# Shaping a minibinder against a YbaB/EbfC family protein

An exposed β-strand flanked by helices poses a double chemical problem. Its backbone amides and carbonyls need hydrogen-bond partners in the proper geometry, while the nonpolar side chains around it need a complementary surface to shield them from water. The target here, a YbaB/EbfC DNA-binding family protein from Streptosporangium, presents such a site to a minibinder of 65 residues.

Target sequence: MGYPDEAALRRMEDGLGDIVGEGEAADGLVRAVTDAAGRLVKITFNPRVMRMDSQALAEETGAAVRRAQEDGQRRTHELVGGALGRSAPEHLPDHTEFWNGLREMREAFDRSMTDREAEVARRLRDLD

Starting binder sequence: DDYYIIIFIRDGDDWEPVVIRADADDAEIELDDGEKIYVYEDDDGDLVIDFDGADVEFVVRKEED

Modelled complex:
Amino acid sequence: MGYPDEAALRRMEDGLGDIVGEGEAADGLVRAVTDAAGRLVKITFNPRVMRMDSQALAEETGAAVRRAQEDGQRRTHELVGGALGRSAPEHLPDHTEFWNGLREMREAFDRSMTDREAEVARRLRDLD
Amino acid sequence: DDYYIIIFIRDGDDWEPVVIRADADDAEIELDDGEKIYVYEDDDGDLVIDFDGADVEFVVRKEED
């Protein structure tokens, strides 16, 4: 199996930097945004959340965040599938497994480029 | 009447409280590791807590008078 296409990996890395997961709860009164790694970027509260009791607000905020993380994972999954020219992995990895898989693919690509650099260096030495 | 939203942000082994009024002024909260959280009201009147990608865990709790 050959290397992943460098241009496809670069587009994937660029697209990952642009991925934002969005989630809502409490009929839109709580909104959450995460980055591609699932870390919180921001949470927005409509003033009407003040009508909610404390327990409900906590639960709805957690739901908004979870939905944002799932949305970001879905967008990432779609991006990776497009970049690799195949469907995303058949199993449903959790967030951590998915990001670890992407990191492993990036490291494999970097190793492949190192091998190519060594080959070029050998050819240059032979021309001396 | 006056309501406060208290968000507990996990910072290491501790929870750091962030207290937000319903009509809060802009605020900047610095975490122990130097990361910052911003609190403001956006143009639509919604209360925004901007983590700027900080690696935090949080718990939300609302207090009443």

In the starting model, binder strand 5 pairs with the target strand through backbone hydrogen bonds to target V41, I43 and F45. Binder strand 6 lies along the target helix that carries L57, T61 and V65.

All structures and outcomes are computed, not measured, with each effect coming from a comparison of predicted interfaces. Every round starts from the best design so far, called the parent sequence.

## Round 1: I49T/D55N

The double substitution I49T/D55N brings a large predicted loss. In the parent, binder I49 on strand 5 pairs with the backbone of target I43 and rests against target F45, while binder D55, in a loop, touches target R39. The variant cannot be placed reliably on the target. Threonine may be too small and polar to cover F45, but the two substitutions are not tested separately, so neither can be singled out.

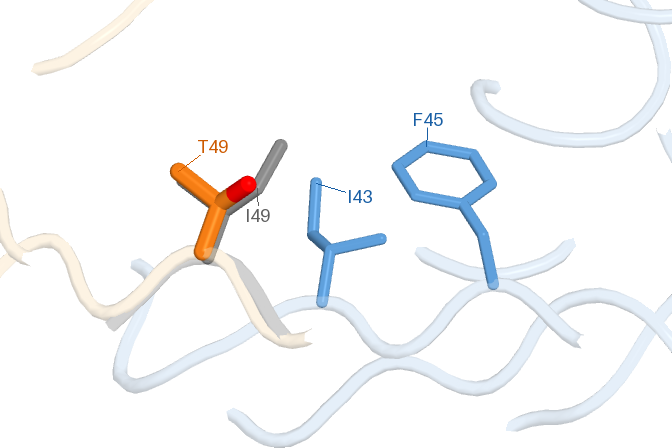
Binder substitution I49T near target I43 and F45, with the old side chain in gray, the new one in orange and target residues in blue. Here and below, any dashes link polar atoms that lie close in one sampled model; the text goes by what most predictions agree on, which may be fewer bonds.

## Round 2: L47Y

With L47Y, computed binding goes up. The original leucine on strand 5 contributes only backbone hydrogen bonding to target F45. Tyrosine preserves that pairing and adds contact with target F45, P47 and M50. Its broad ring probably covers a nonpolar patch that leucine leaves open. L47Y enters the parent sequence.

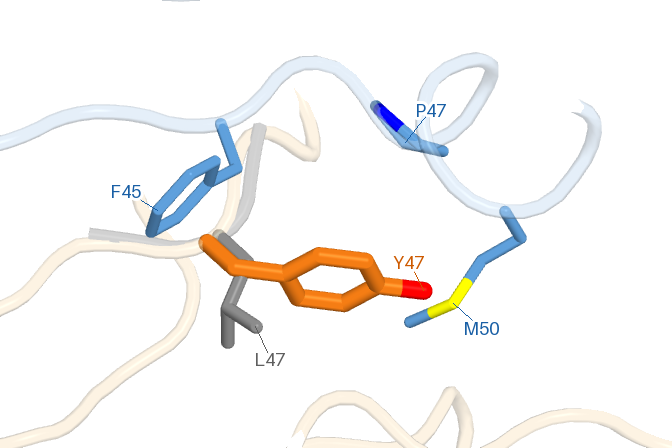
L47Y with target F45, P47 and M50.

## Round 3: K62Y

K62Y is disfavored by the calculation. Binder K62, on strand 6, hydrogen-bonds to the backbone of target M50 and M52, and its own backbone bonds to target S54. Tyrosine lies against target S54 and L57 but makes none of these bonds, and binder G53 loses its backbone bond to target L40. The ring's packing appears to be poor compensation for the polar interactions.

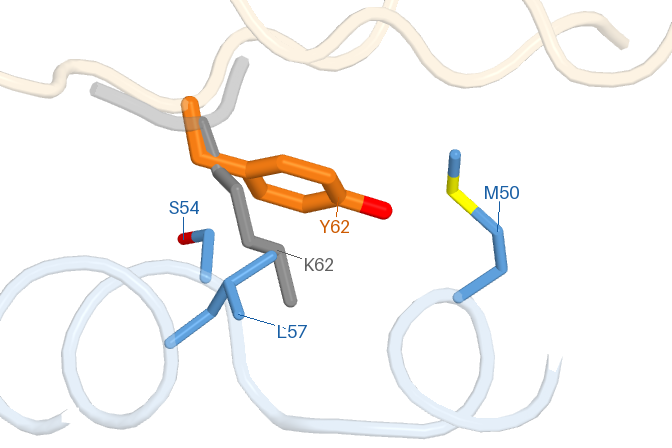
K62Y beside target M50, S54 and L57.

## Round 4: I20L

I20L leaves computed binding essentially unchanged. Isoleucine on binder strand 2 only grazes target F45 and M50, whereas leucine settles against F45. The isomers are alike in size and hydrophobicity, which may explain why either serves at this peripheral position. The parent sequence keeps I20.

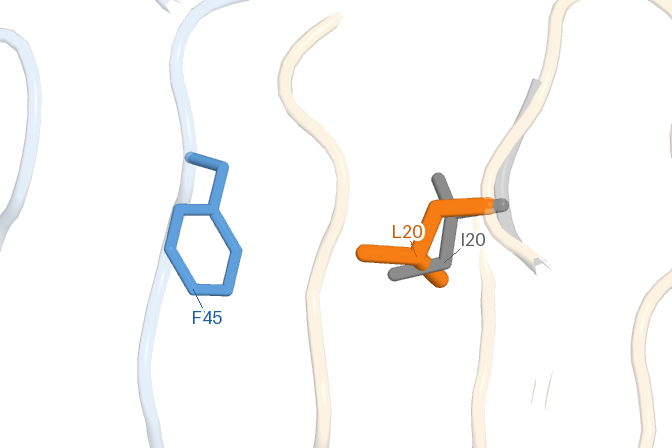
I20L next to target F45.

## Round 5: F51D

Computed binding goes down sharply with F51D. The phenylalanine on binder strand 5 contacts target L40, V41, K42 and I43 and pairs with the backbone of V41. With aspartate, the model finds no dependable binding arrangement. A short, charged side chain presumably cannot cover this largely nonpolar surface and is costly to remove from water.

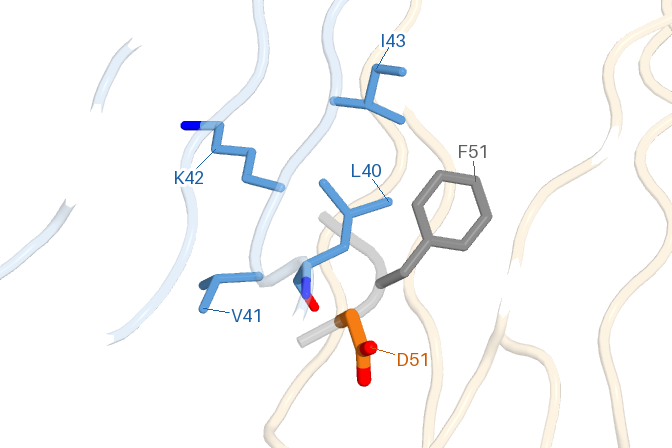
F51D with target L40, V41, K42 and I43.

## Round 6: F51Y

F51Y also produces a large predicted loss. Tyrosine retains the ring that spans target L40 through I43, yet the variant's position on the target becomes uncertain, leaving no new contacts to inspect. The added hydroxyl may be crowded or lack a hydrogen-bond partner. Aromatic character alone does not seem sufficient, and F51 stays.

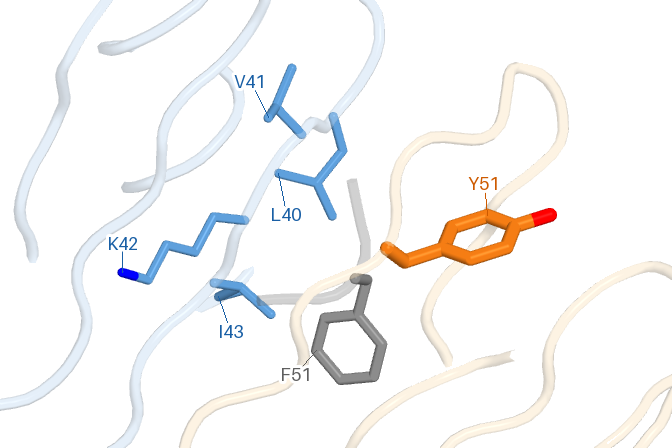
F51Y alongside the target stretch from L40 to I43.

## Round 7: R10H/V60A

The calculation disfavors R10H/V60A. Neither arginine nor histidine at binder position 10, on strand 1, makes lasting contact with the target. On strand 6, binder V60 meets target L57 and T61, but alanine reaches only T61. Backbone bonds from binder D52 and G53 to target V41 and L40 also disappear, as does packing between binder K62 and target M52. Shortening the valine is the likelier cause, although the pair does not isolate it.

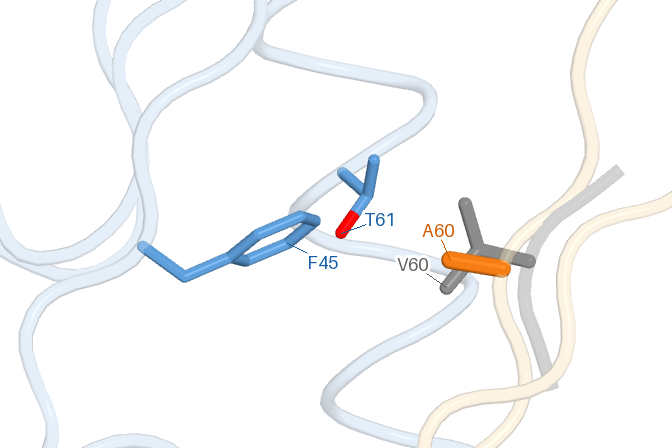
V60A with target F45 and T61.

## Round 8: F58Q

F58Q sends computed binding down. Binder F58, on strand 6, bridges L40 and I43 of the target strand and T61 of the target helix, while glutamine retains only L40. Binder G53 trades its bond to target L40 for one to R39, and binder Y47 stops packing against target F45. A flexible amide is probably a poor filler for the space between strand and helix.

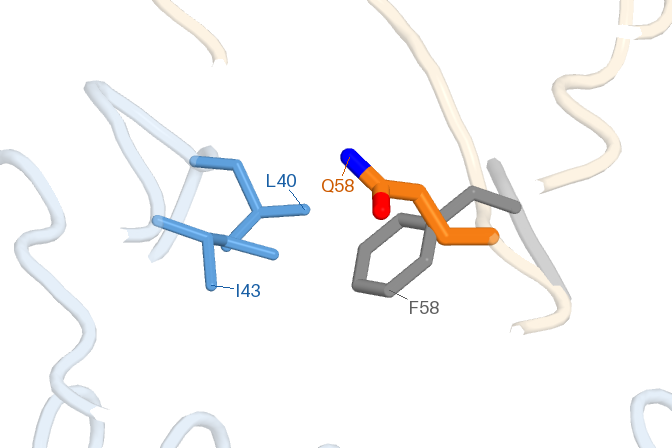
F58Q near target L40 and I43.

## Round 9: A54L

A54L yields a predicted gain. Alanine, in the binder loop after strand 5, merely brushes target R39 and L40. With leucine, this position forms a backbone hydrogen bond to L40. Elsewhere, binder I5 gains contact with target F45, and binder V60 with target A58. Because the new bond involves the main chain, leucine may act indirectly by changing how the loop sits. The parent sequence now carries L47Y/A54L.

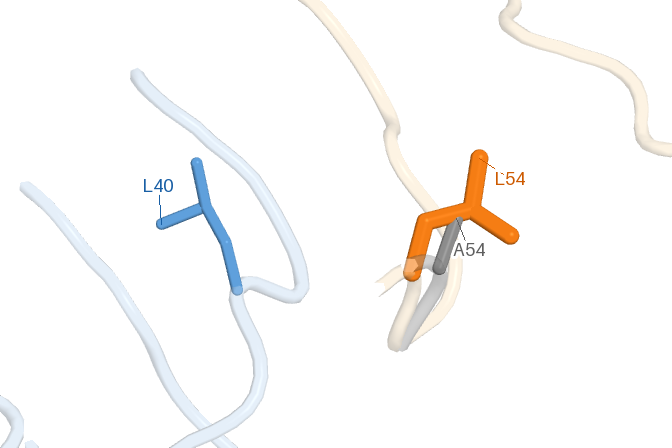
A54L beside target L40.

## Round 10: K62Y

On this parent sequence, K62Y causes a large predicted loss. Tyrosine keeps a hydrogen bond to the backbone of target M52 and still touches target S54. It gives up lysine's bonds to target M50 and S54, along with its packing against target M50 and D53. A rigid ring seems unable to follow this stretch of the target as the flexible lysine does.

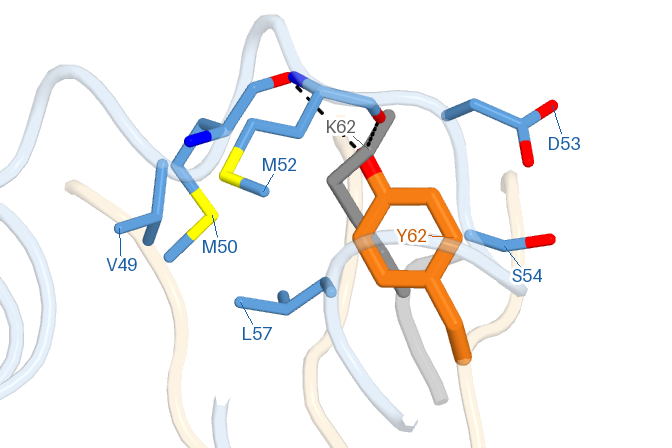
K62Y among target V49, M50, M52, D53, S54 and L57.

## Round 11: I5P

I5P is strongly disfavored by the calculation. From binder strand 1, isoleucine reaches target F45, M50 and L57, and proline loses F45. Although binder Y4 picks up target M50, binder L54 loses its backbone bond to target L40 and binder F58 parts from target V65. Proline lacks an amide hydrogen and fits β-strands poorly, so these distant changes may reflect a distorted sheet.

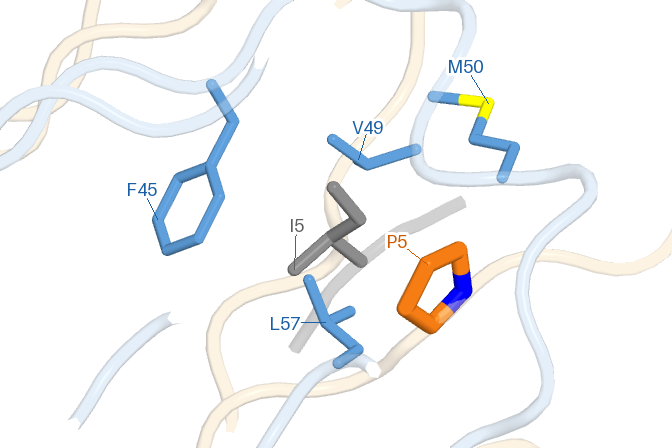
I5P with target F45, V49, M50 and L57.

## Round 12: G53L

Computed binding goes down with G53L. Glycine in this binder loop bonds to the backbone of target L40, whereas leucine only skims that residue. The backbone bond between binder D52 and target V41 is lost too, as is contact between binder I49 and target F45. Leucine may shift the loop without supplying useful packing in return.

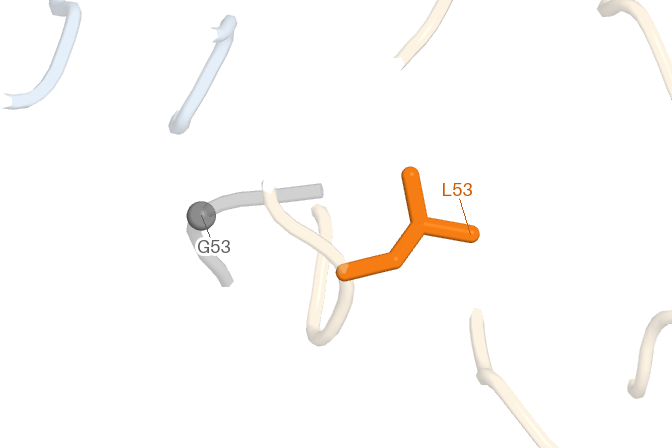
G53L, with no target residue near enough to be drawn.

## Round 13: F51P

F51P leads to a large predicted loss. The parent's packing across target L40 through I43 and its pairing with target V41 give way to a complex that cannot be modelled with confidence. Proline removes both the ring and the backbone amide hydrogen. Together with the aspartate and tyrosine results, this suggests a site closely matched to phenylalanine.

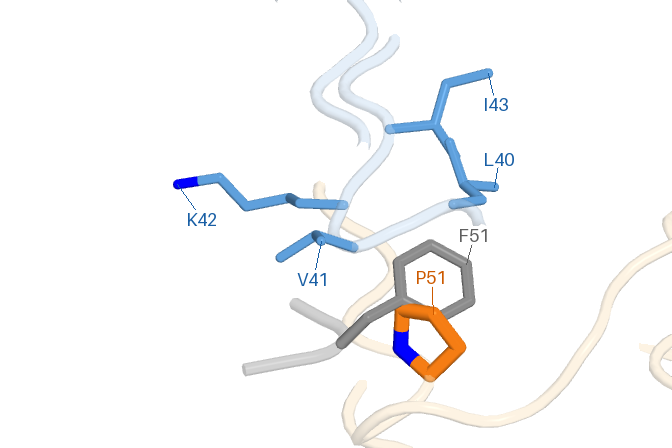
F51P next to target L40, V41, K42 and I43.

## Round 14: D46N

D46N is favored by the calculation. Aspartate on binder strand 5 touches target T44, F45 and N46, while asparagine touches only T44, so the contacts do not explain the result. The aspartate's salt bridge to target R31, seen in the starting model, is already absent in this parent, and removing an unpaired charge may help. The parent sequence becomes D46N/L47Y/A54L.

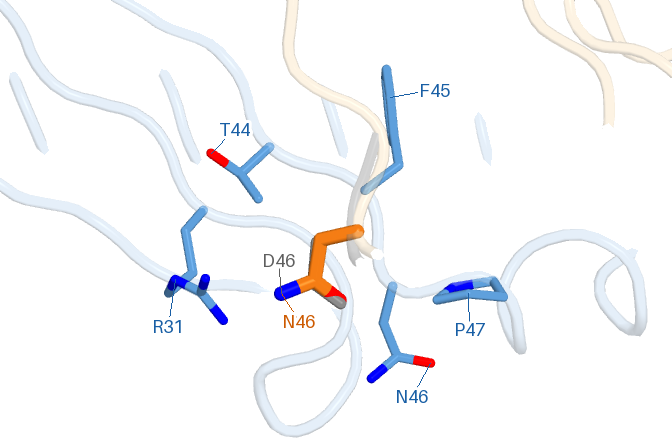
D46N with target R31, T44, F45, N46 and P47.

## Round 15: K62Y

With D46N in place, K62Y drives computed binding far down. Tyrosine now bonds to the backbone of target V49 and M50 and contacts target M50, D53, S54 and L57. Lysine's bonds to target M52 and S54 are missing, however, and binder I49 loses its packing against target I43. Even with this wider footprint, a neutral hydroxyl apparently cannot stand in for lysine's charged amino group.

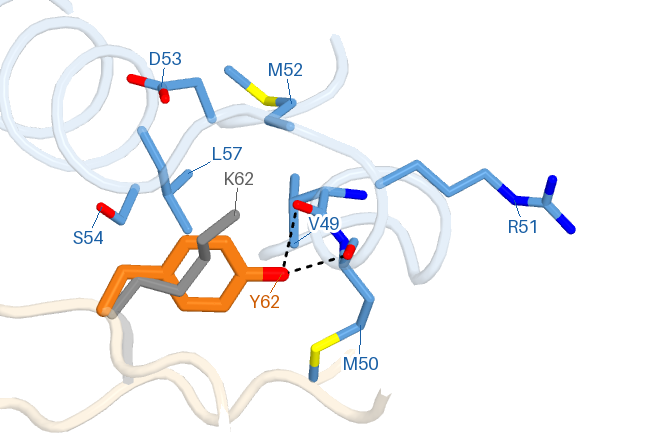
K62Y beside target V49 through S54 and L57.

## Round 16: K62E

The calculation strongly disfavors K62E. Lysine bonds to the backbone of target M50 and M52, but the glutamate variant has no well-defined position on the target. A carboxylate cannot donate hydrogen bonds to backbone carbonyls and would tend to repel them. Both replacements tried here are consistent with a need for a flexible, positively charged donor.

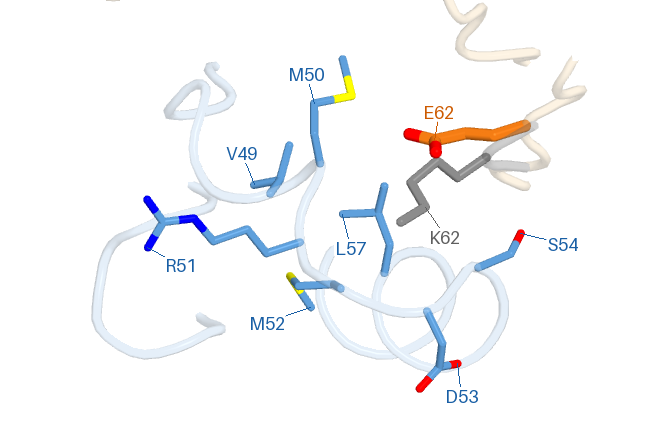
K62E near target V49 through S54 and L57.

## Round 17: F58S

F58S gives a large predicted loss. In this parent, the ring lies against target L40, T61 and V65, whereas serine makes no persistent contact. Packing also lapses between binder I49 and target I43, and between binder V60 and target A58. As with glutamine, the likely problem is the removal of nonpolar bulk between the target's strand and helix.

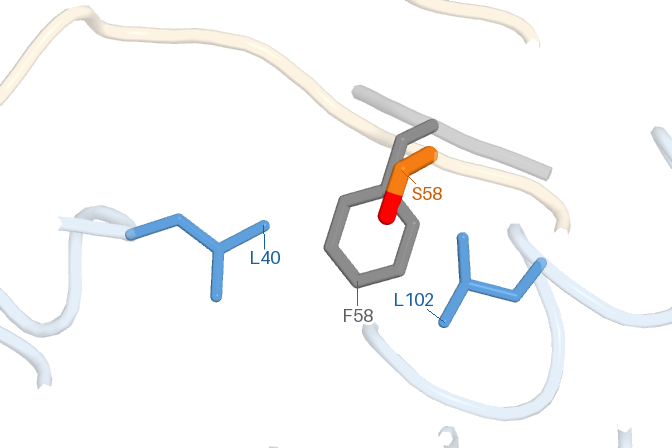
F58S with target L40 and L102.

## Round 18: G53P/V56P

Computed binding goes up with G53P/V56P. Binder position 53 exchanges glycine's backbone bond to target L40 for proline's packing against target R39 and V41. In the same loop, binder V56 lightly touches target L40, and P56 makes similarly faint contact with target G38, L40, V65, Q69 and M105.

Binder D50 gains a salt bridge to target K42, and binder L54 now nestles against target L40. On the other hand, binder I49 loses packing with target I43 and F45, binder D52 loses its backbone bond to target V41, and binder R61 approaches the like-charged target R106. The prolines may stiffen the loop in a suitable shape, though neither can be credited alone. Both are carried forward.

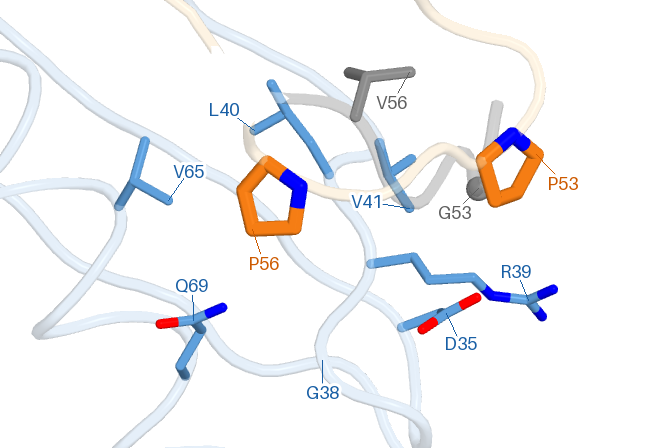
G53P/V56P with target D35, G38, R39, L40, V41, V65 and Q69.

## The resulting design

The best design carries D46N/L47Y/G53P/A54L/V56P. It shows a large predicted gain over the start, and its interface is modelled with confidence.

Final binder sequence: DDYYIIIFIRDGDDWEPVVIRADADDAEIELDDGEKIYVYEDDDGNYVIDFDPLDPEFVVRKEED

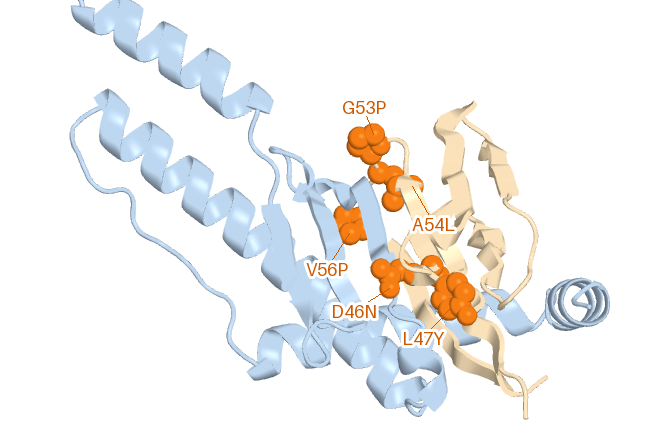
The whole final complex, with the target in pale blue, the binder in pale orange and the side chains that differ from the start as orange spheres.

## What this target wants from a binder

The predictions favor a binder strand that pairs with target V41, I43 and F45 and covers the nonpolar surface alongside. Tyrosine suits binder position 47, against target F45, P47 and M50, and phenylalanine suits position 51. A large hydrophobic side chain at binder position 58 bridges the target's strand and helix, supported by isoleucine at 5 and probably valine at 60. Lysine at 62 serves the target backbone at M50 and M52.

At the ends of the paired binder strand, the calculation prefers asparagine to aspartate at 46, and a loop with leucine at 54 and prolines together at 53 and 56. The final model also reaches the target's C-terminal region, where binder F8, W15 and V59 meet target F109, and binder D14, E16, R21 and R61 form salt bridges. No round tests those positions.

The predictions argue against polar side chains at binder position 58, tyrosine or glutamate at 62, leucine at 53, proline at strand positions 5 and 51, and a negative charge or even an added hydroxyl at 51.